# Designing a Binder for a Mixed Polar and Greasy Face of Profilin

Profilin, a small actin-binding protein, is the target here, in a version from the frog group Neobatrachia. The chosen site poses a mixed chemical problem. F59, L73 and L76 offer hydrophobic surface that a binder should cover, but charged residues crowd around them: R74 and R88 are positive, while D75, E79 and D86 are negative. A good binder must bury the greasy parts without leaving those charges poorly matched.

Target sequence: MSWNDYINNFVDGTVCTDAVILSLSPPHGVWAGHSSGNLCSVTAQEITPLISKDRNQLFINGIVLGGVKCSVLRDLWNEDSQQCLDARTKSSDGGTTFNIHMVRTNQAIVILKGGNGIHGGQLSQKCFDTIKYLRGVGY

The starting binder was a 92-residue helical miniprotein. Its helix 4 set acidic residues (D44, E47, D48, D51) against the target's R88 and placed L55 over L73, R74 and D86. Its helix 5 contributed leucines (L69, L70, L76, L77) and two polar residues, N73 and N80.

Starting binder sequence: MSRTAEEHLGGFEEFERDPDTDLAPYVERARRAVRRADREEAEDAFEDFVDALDLYQDREADGSSSKRLLVLNLRLLLQNLRSALEEALAAQ

Predicted starting complex, target first:
Amino acid sequence: MSWNDYINNFVDGTVCTDAVILSLSPPHGVWAGHSSGNLCSVTAQEITPLISKDRNQLFINGIVLGGVKCSVLRDLWNEDSQQCLDARTKSSDGGTTFNIHMVRTNQAIVILKGGNGIHGGQLSQKCFDTIKYLRGVGY
Amino acid sequence: MSRTAEEHLGGFEEFERDPDTDLAPYVERARRAVRRADREEAEDAFEDFVDALDLYQDREADGSSSKRLLVLNLRLLLQNLRSALEEALAAQ
Repeated sequence: MSWNDYINNFVDGTVCTDAVILSLSPPHGVWAGHSSGNLCSVTAQEITPLISKDRNQLFINGIVLGGVKCSVLRDLWNEDSQQCLDARTKSSDGGTTFNIHMVRTNQAIVILKGGNGIHGGQLSQKCFDTIKYLRGVGY
Repeated sequence: MSRTAEEHLGGFEEFERDPDTDLAPYVERARRAVRRADREEAEDAFEDFVDALDLYQDREADGSSSKRLLVLNLRLLLQNLRSALEEALAAQ
């Protein structure tokens, strides 16, 4: 199964509308992403704060993903059983905001963006089996 | 007779002592104050806090350090909300 196959399995247009898989290690290269979304444009500069030790700054400053500002809702990045972070996009004009679920494995970061009204738990469920598989084979 | 942000947001400290506390009355009081203030920054901070609270309550960690971490996460979001509401009320 190629990395693009995982992206195509995640993005169903309702629960998940955008996704990207990138390297956990610098320079955080993108392995695959949904071509019409913004997450595939994520940069190493945007990822660097996500993996920093100073976790409180994520809540204070937020994060940026593919040029889109997000607020951090829950940080379980350094918890062995979850290794995930939940965020929500910010709107500059009062438009709709979307939930973001980010999860790390040994070698990868997987980021999913939810559709309108989609909760972070639904995104976690969407990728759960894939994350378990990747961790089991060393990714 | 206007209330301060702390008067509108008081009581949330109960979740720091006992994460199983029913926060619905406190959330509803905060929601009314945020709606009345009608400021985007306060609305954004409130939505962040409510969404985070929902994540916390849906994924209950069984007495672990993750539960303490989630309480600390919520505390930071509550501080953001308090600051945004204070600015909104001062502008009235």

Each step below changed the template, meaning the best design so far. Structures and outcomes alike were computed, and no experiment has yet checked them.

## Step 1: E47→R/D48→N

This pair of substitutions was predicted to be strongly damaging, so the template stayed as it was. In the template, binder E47 and D48 both formed salt bridges with target R88, and D48 also hydrogen-bonded to S71 and packed against L73. With R47 and N48, the model found no placement it could trust. A likely reason is charge: R47 brought a positive group towards the positive R88, while N48 gave up a negative one.

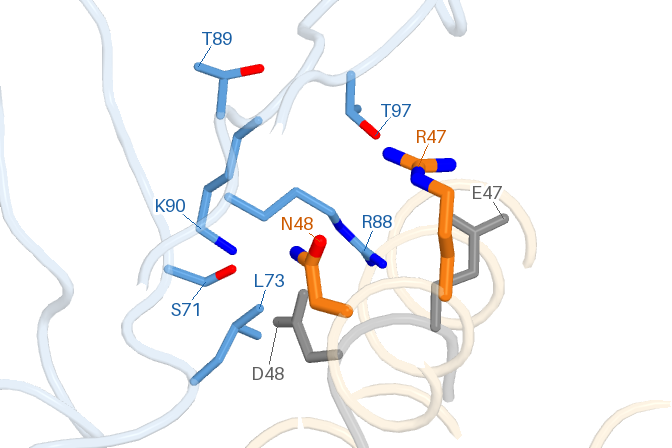
Binder substitutions E47→R/D48→N near target residues S71, L73 and R88, with the old side chains in gray, the new ones in orange, the target's residues in blue, and the variant laid onto the earlier pose. Only one of the repeated predictions is pictured each time, with dashes for its possible hydrogen bonds; the discussion ignores those that don't recur across predictions.

## Step 2: A52→L/D58→E

The double variant ranked far lower than the template and was not kept. A52 sat on helix 4 against target L73, while D58, further along the helix, made only slight contact with H119. Neither new residue had a reliable position in the model. Leucine is much larger than alanine, so crowding against L73 may have contributed, though D58→E changed at the same time.

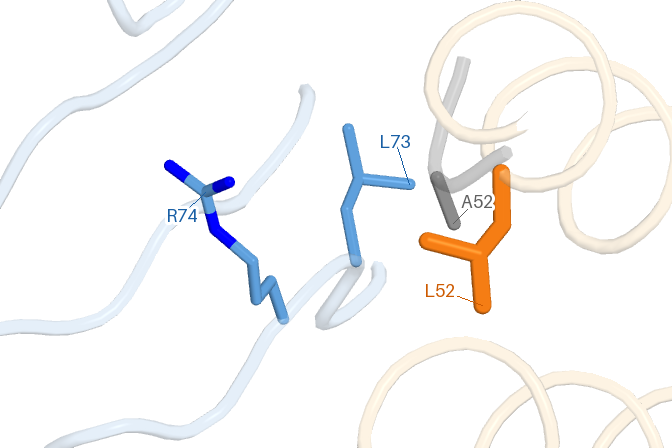
Binder substitution A52→L near target residues L73 and R74.

## Step 3: D51→A/L77→A

By the score, this variant was greatly inferior, and the template was retained. D51 had formed a salt bridge with target R88, and L77, on helix 5, had packed against F59 and L73. In the new model the binder sat differently: A51 had no lasting contact with the target, and A77 only grazed Y133. Alanine offers less hydrophobic surface than leucine, which may have weakened the hold on F59 and L73.

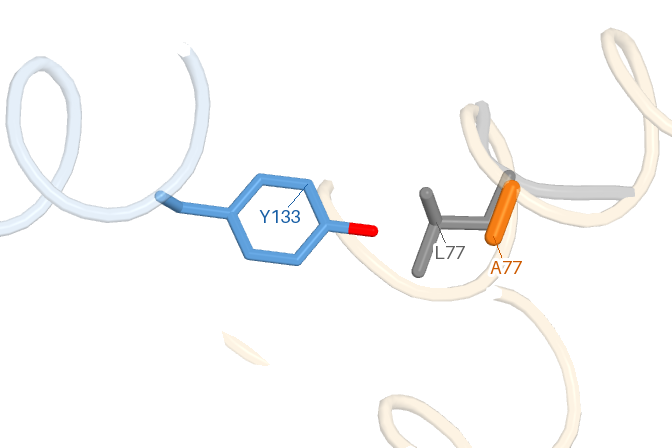
Binder substitution L77→A near target residue Y133, with the old binder laid onto the new pose.

## Step 4: D51→E/L55→Q

Computed binding went down sharply, and the template did not change. L55 had packed against target L73, R74, D86, H119 and G120, while its backbone hydrogen-bonded to R74. The binder again shifted to another pose, in which neither E51 nor Q55 held a steady contact. Glutamate keeps the negative charge of D51, so the polar Q55 in a largely packed position is the more natural suspect, but the pair was never separated.

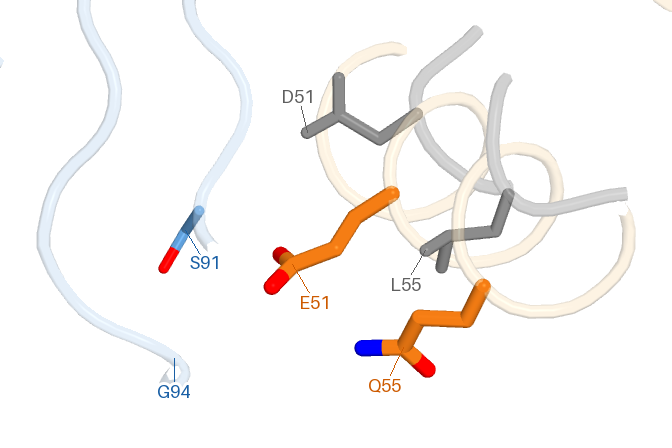
Binder substitutions D51→E/L55→Q near target residues S91 and G94, with the old binder laid onto the new pose.

## Step 5: L55→G/L77→V

These substitutions were predicted to be heavily damaging, and neither was carried forward. Both leucines had packed against target L73, L55 from helix 4 and L77 from helix 5. The model could not place the variant with confidence. Glycine has no side chain and valine is smaller than leucine, so the likely cost was lost hydrophobic cover.

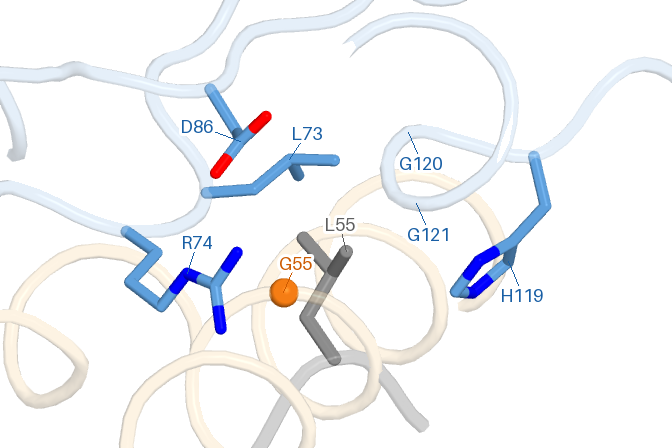
Binder substitution L55→G near target residues L73, R74 and D86, with the variant laid onto the earlier pose.

## Step 6: L76→R/L77→A

The variant fell far below the template, which stood. These neighbors on helix 5 shared target F59: L76 packed against it and N56, L77 against it and L73. No dependable pose remained after the change. Placing a charged arginine and a small alanine where two leucines had covered F59 probably removed much of the hydrophobic match.

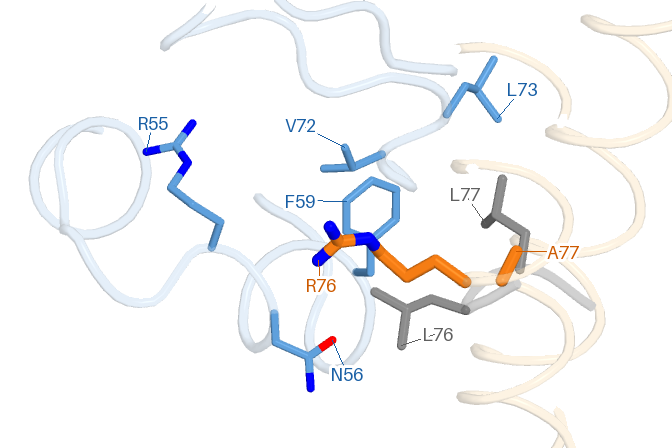
Binder substitutions L76→R/L77→A near target residues N56, F59 and L73.

## Step 7: D51→A/L55→E

Here too the computed ranking dropped a long way, leaving the template in place. D51 had paired with target R88, and L55 had been packed among L73, R74, D86, H119 and G120. The model gave no clear position for A51 or E55. A negative charge suits packing against L73 poorly, and it also came close to the acidic D86; the loss of D51 may have added to the harm.

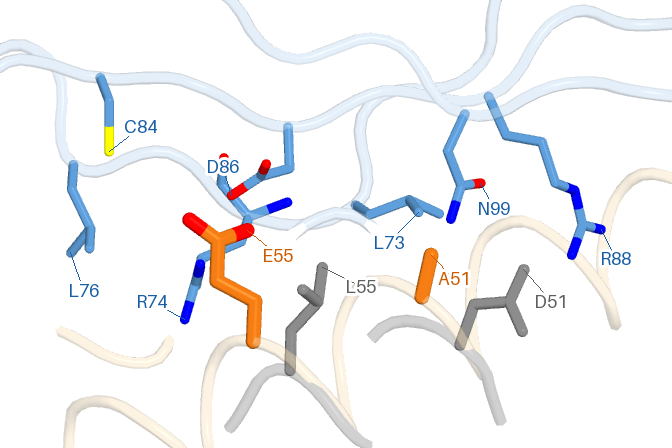
Binder substitutions D51→A/L55→E near target residues L73, R74, D86 and R88, with the variant laid onto the earlier pose.

## Step 8: L69→D/L77→F

Predicted to be severely damaging, this pair was set aside. L69 had packed against target E79, and L77 against F59 and L73. The variant's binding pose was too uncertain to read. D69 would have faced E79 with a like charge, a plausible source of repulsion. Phenylalanine is hydrophobic but bulkier than leucine, and its own share of the result cannot be told.

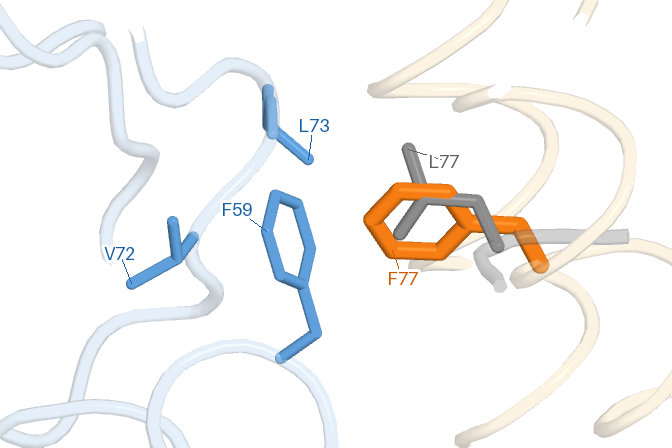
Binder substitution L77→F near target residues F59, V72 and L73.

## Step 9: D54→L/N73→V

By the score, the variant was far inferior, and the template remained. D54 had made only a faint contact with target H119. N73, on helix 5, had packed against F59 while its side chain hydrogen-bonded to the backbone of D75. No trustworthy pose was found for the pair. Valine's side chain cannot form hydrogen bonds, so losing the link to D75 is a reasonable partial explanation.

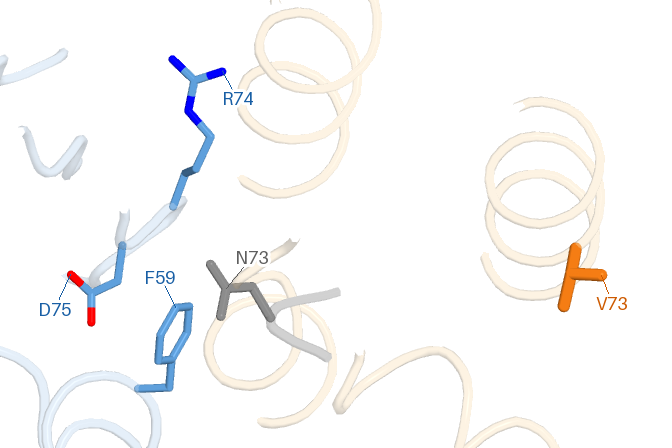
Binder substitution N73→V near target residues F59, R74 and D75, with the variant laid onto the earlier pose.

## Step 10: F12→L/N73→Q

This pair was predicted to be advantageous, and both substitutions entered the template. Residue 12, on helix 2, had no steady contact with the target before or after. Q73 kept the side-chain hydrogen bond to the backbone of D75 and packed against D75 as well as F59, although L76 lost its packing on N56. Glutamine has the same amide group as asparagine on a longer arm, which may explain the added contact. Whether F12→L helped is unknown.

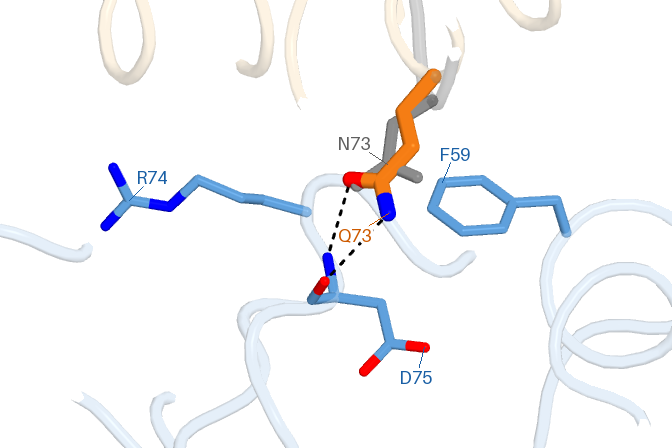
Binder substitution N73→Q near target residues F59, R74 and D75.

## Step 11: L55→K/D62→P

Against the new template, this variant ranked far lower and was dropped. L55 was still packing against target L73, R74, D86 and G120, and D62, in the loop between helices 4 and 5, formed a salt bridge with R74. The model lost confidence in the whole placement. K55 put a positive charge near R74, while P62 removed the negative charge that had paired with it, so the charge balance there probably worsened.

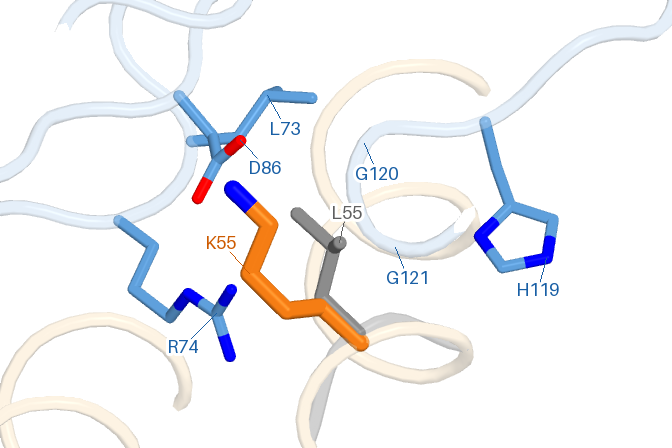
Binder substitution L55→K near target residues L73, R74 and D86, with the variant laid onto the earlier pose.

## Step 12: L55→A/L77→Q

Computed binding again went down by a large margin, with no change to the template. L55 and L77 still met at target L73, with L77 also covering F59. Neither A55 nor Q77 could be placed reliably. Alanine is small and glutamine polar, so both probably gave poorer hydrophobic cover than leucine.

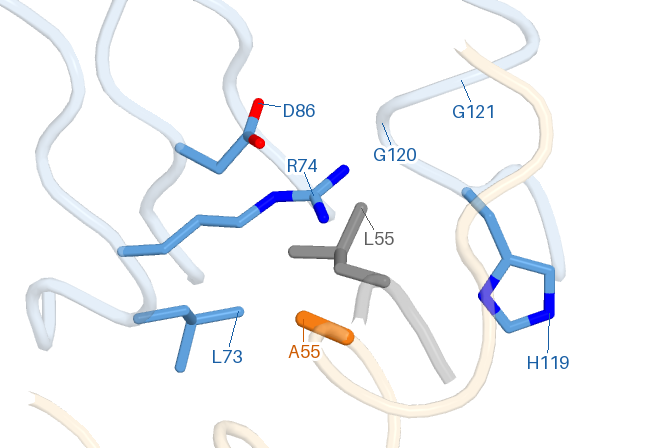
Binder substitution L55→A near target residues L73, R74 and D86.

## Step 13: D44→W/E47→S

The pair was predicted to be tolerated, ranking about level with the template, which was kept. D44 had only brushed target R88, K90 and S91, whereas E47 had packed on R88. W44 packed on S91 and its side chain hydrogen-bonded to that residue's backbone, but S47 had no lasting contact. Elsewhere, L76 regained N56 and L77 lost L73. These gains and losses may roughly have canceled out.

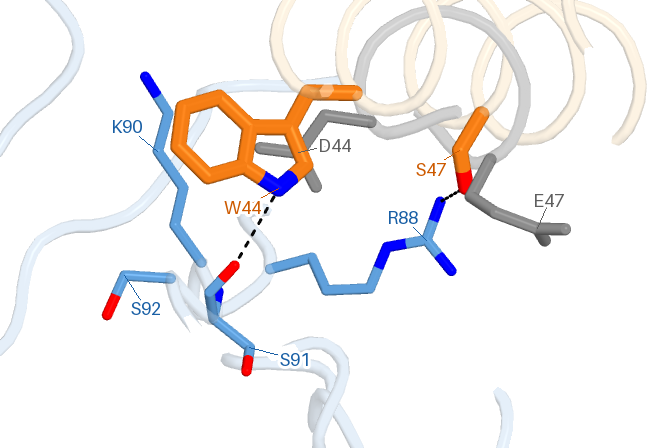
Binder substitutions D44→W/E47→S near target residues R88, K90 and S91.

## Step 14: E40→R/Q73→M

This variant was predicted to be very damaging, and the template kept E40 and Q73. E40 had packed on target S92, while Q73 had packed on F59 and D75 and hydrogen-bonded through its side chain to the backbone of D75. The new pose was not dependable. Methionine lacks glutamine's amide group, so the contact with D75 was probably weakened, but R40 changed too.

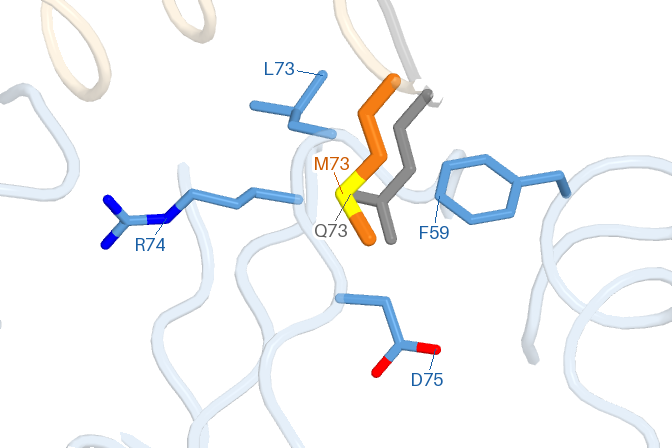
Binder substitution Q73→M near target residues F59, L73, R74 and D75.

## Step 15: L55→K/D58→Q

The outcome was far inferior by the score, so neither substitution was adopted. D58 had no steady contact with the target in this template, while L55 held its packing on L73, R74, D86 and G120. The model again reached no firm pose. Since D58 touched little, the charged K55 in a packed site is the likelier problem, though not a proven one.

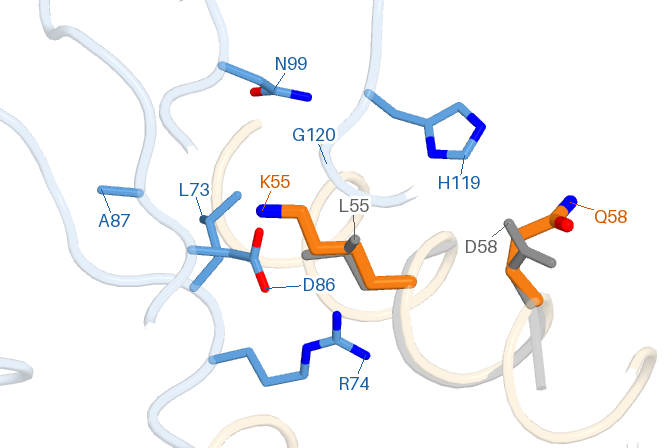
Binder substitutions L55→K/D58→Q near target residues L73, R74 and D86, with the variant laid onto the earlier pose.

## Step 16: E40→R/D62→M

The pair ranked higher than the template and replaced it, carrying both substitutions forward. E40 had packed on target S92; R40 packed on D93 instead. D62 gave up its salt bridge with R74, and M62 packed on L76. The backbones of D44 and L55 also gained hydrogen bonds to R88 and R74. A positive residue beside D93 and a hydrophobic one beside L76 are both sensible matches, but their separate effects were not tested.

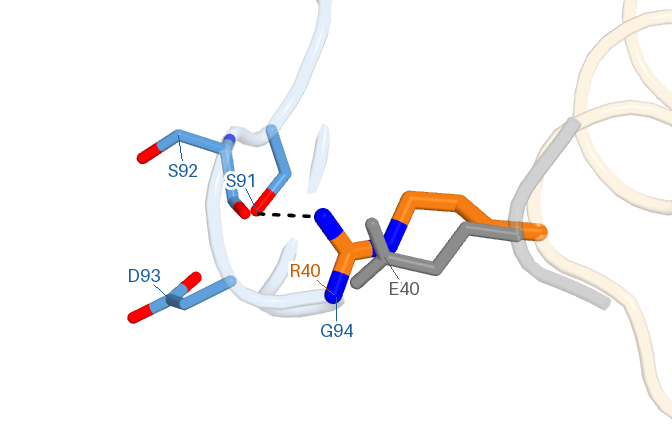
Binder substitution E40→R near target residues S91, S92, D93 and G94.

## Step 17: D51→Q/S66→V

Predicted to be advantageous, these two substitutions joined the template. D51 had packed on target L73 and formed a salt bridge with R88; Q51 only skimmed L73, R88 and N99. S66 had hydrogen-bonded to E79, and V66 packed on it instead. Meanwhile D44 gained a salt bridge with R88, E47 packed on R88, and D54 hydrogen-bonded to H119, while R40 lost its packing on D93. The other acids near R88 may have made up for the missing charge at 51.

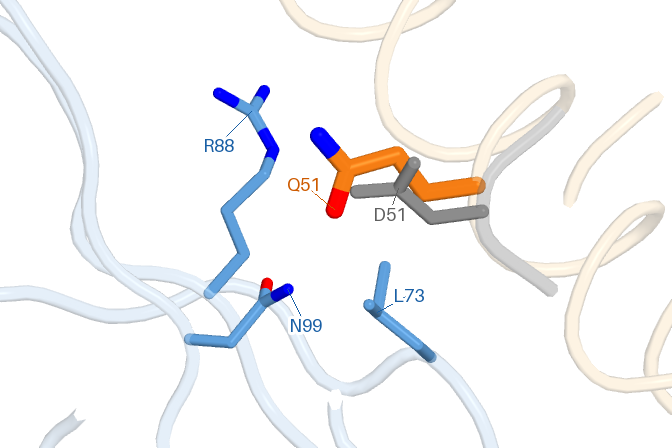
Binder substitution D51→Q near target residues L73, R88 and N99.

## Step 18: A52→E/Q73→M

This variant was predicted to be strongly damaging, and the template stood. A52 had packed on target L73, and Q73 had kept its contacts with F59 and D75. Neither replacement had a confident position. E52 was larger and charged beside a leucine, and M73 lacked the amide, so either change could have contributed.

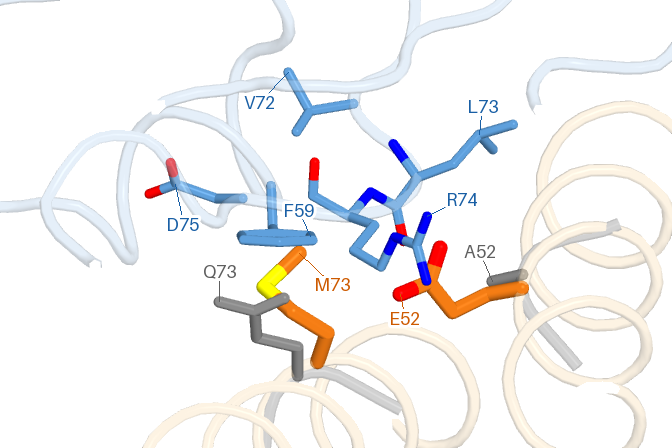
Binder substitutions A52→E/Q73→M near target residues F59, L73 and D75, with the variant laid onto the earlier pose.

## The Best Design

The best design was the template from step 17, carrying F12→L, E40→R, D51→Q, D62→M, S66→V and N73→Q. It was predicted to rank far above the starting binder, with a confidently modeled interface.

Final binder sequence: MSRTAEEHLGGLEEFERDPDTDLAPYVERARRAVRRADRREAEDAFEDFVQALDLYQDREAMGSSVKRLLVLQLRLLLQNLRSALEEALAAQ

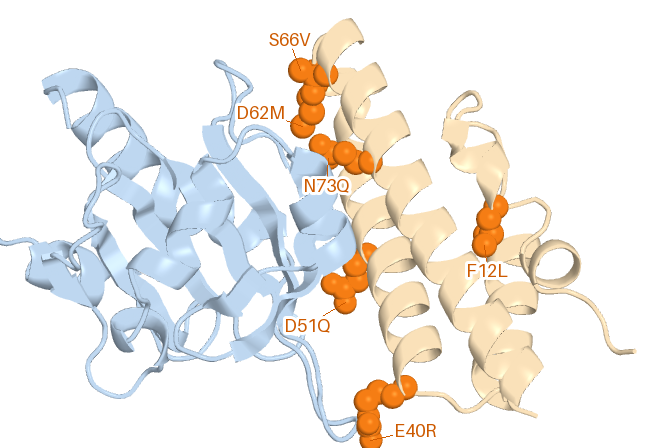
The whole final complex, with the target in pale blue, the binder in pale orange, and the side chains that differ from the start as orange spheres.

## What This Target Wants from a Binder

The predictions favor a hydrophobic center with polar contacts around it. Leucines at binder positions 55 and 77 cover target L73, with L77 and L76 also covering F59. Every replacement tried at 55 (G, A, Q, E, K) and at 77 (A, V, F, Q) came in a variant that ranked far lower. Each had a partner, so the evidence is consistent rather than conclusive. At 52, a small alanine looks best, since the variants with leucine and glutamate both failed in the model.

Around R88, the predictions favor acids, chiefly D44, E47 and D48, and warn against adding positive charge. No single acid there looks indispensable: Q51 appeared in an improved design, and W44 with S47 was tolerated. Position 73 seems to want an amide side chain that can reach the D75 backbone; glutamine featured in a gain, while variants with valine or methionine fell far behind. At the edges, arginine at 40, methionine at 62 and valine at 66 are reasonable choices, though each arrived with a partner and its own contribution remains open.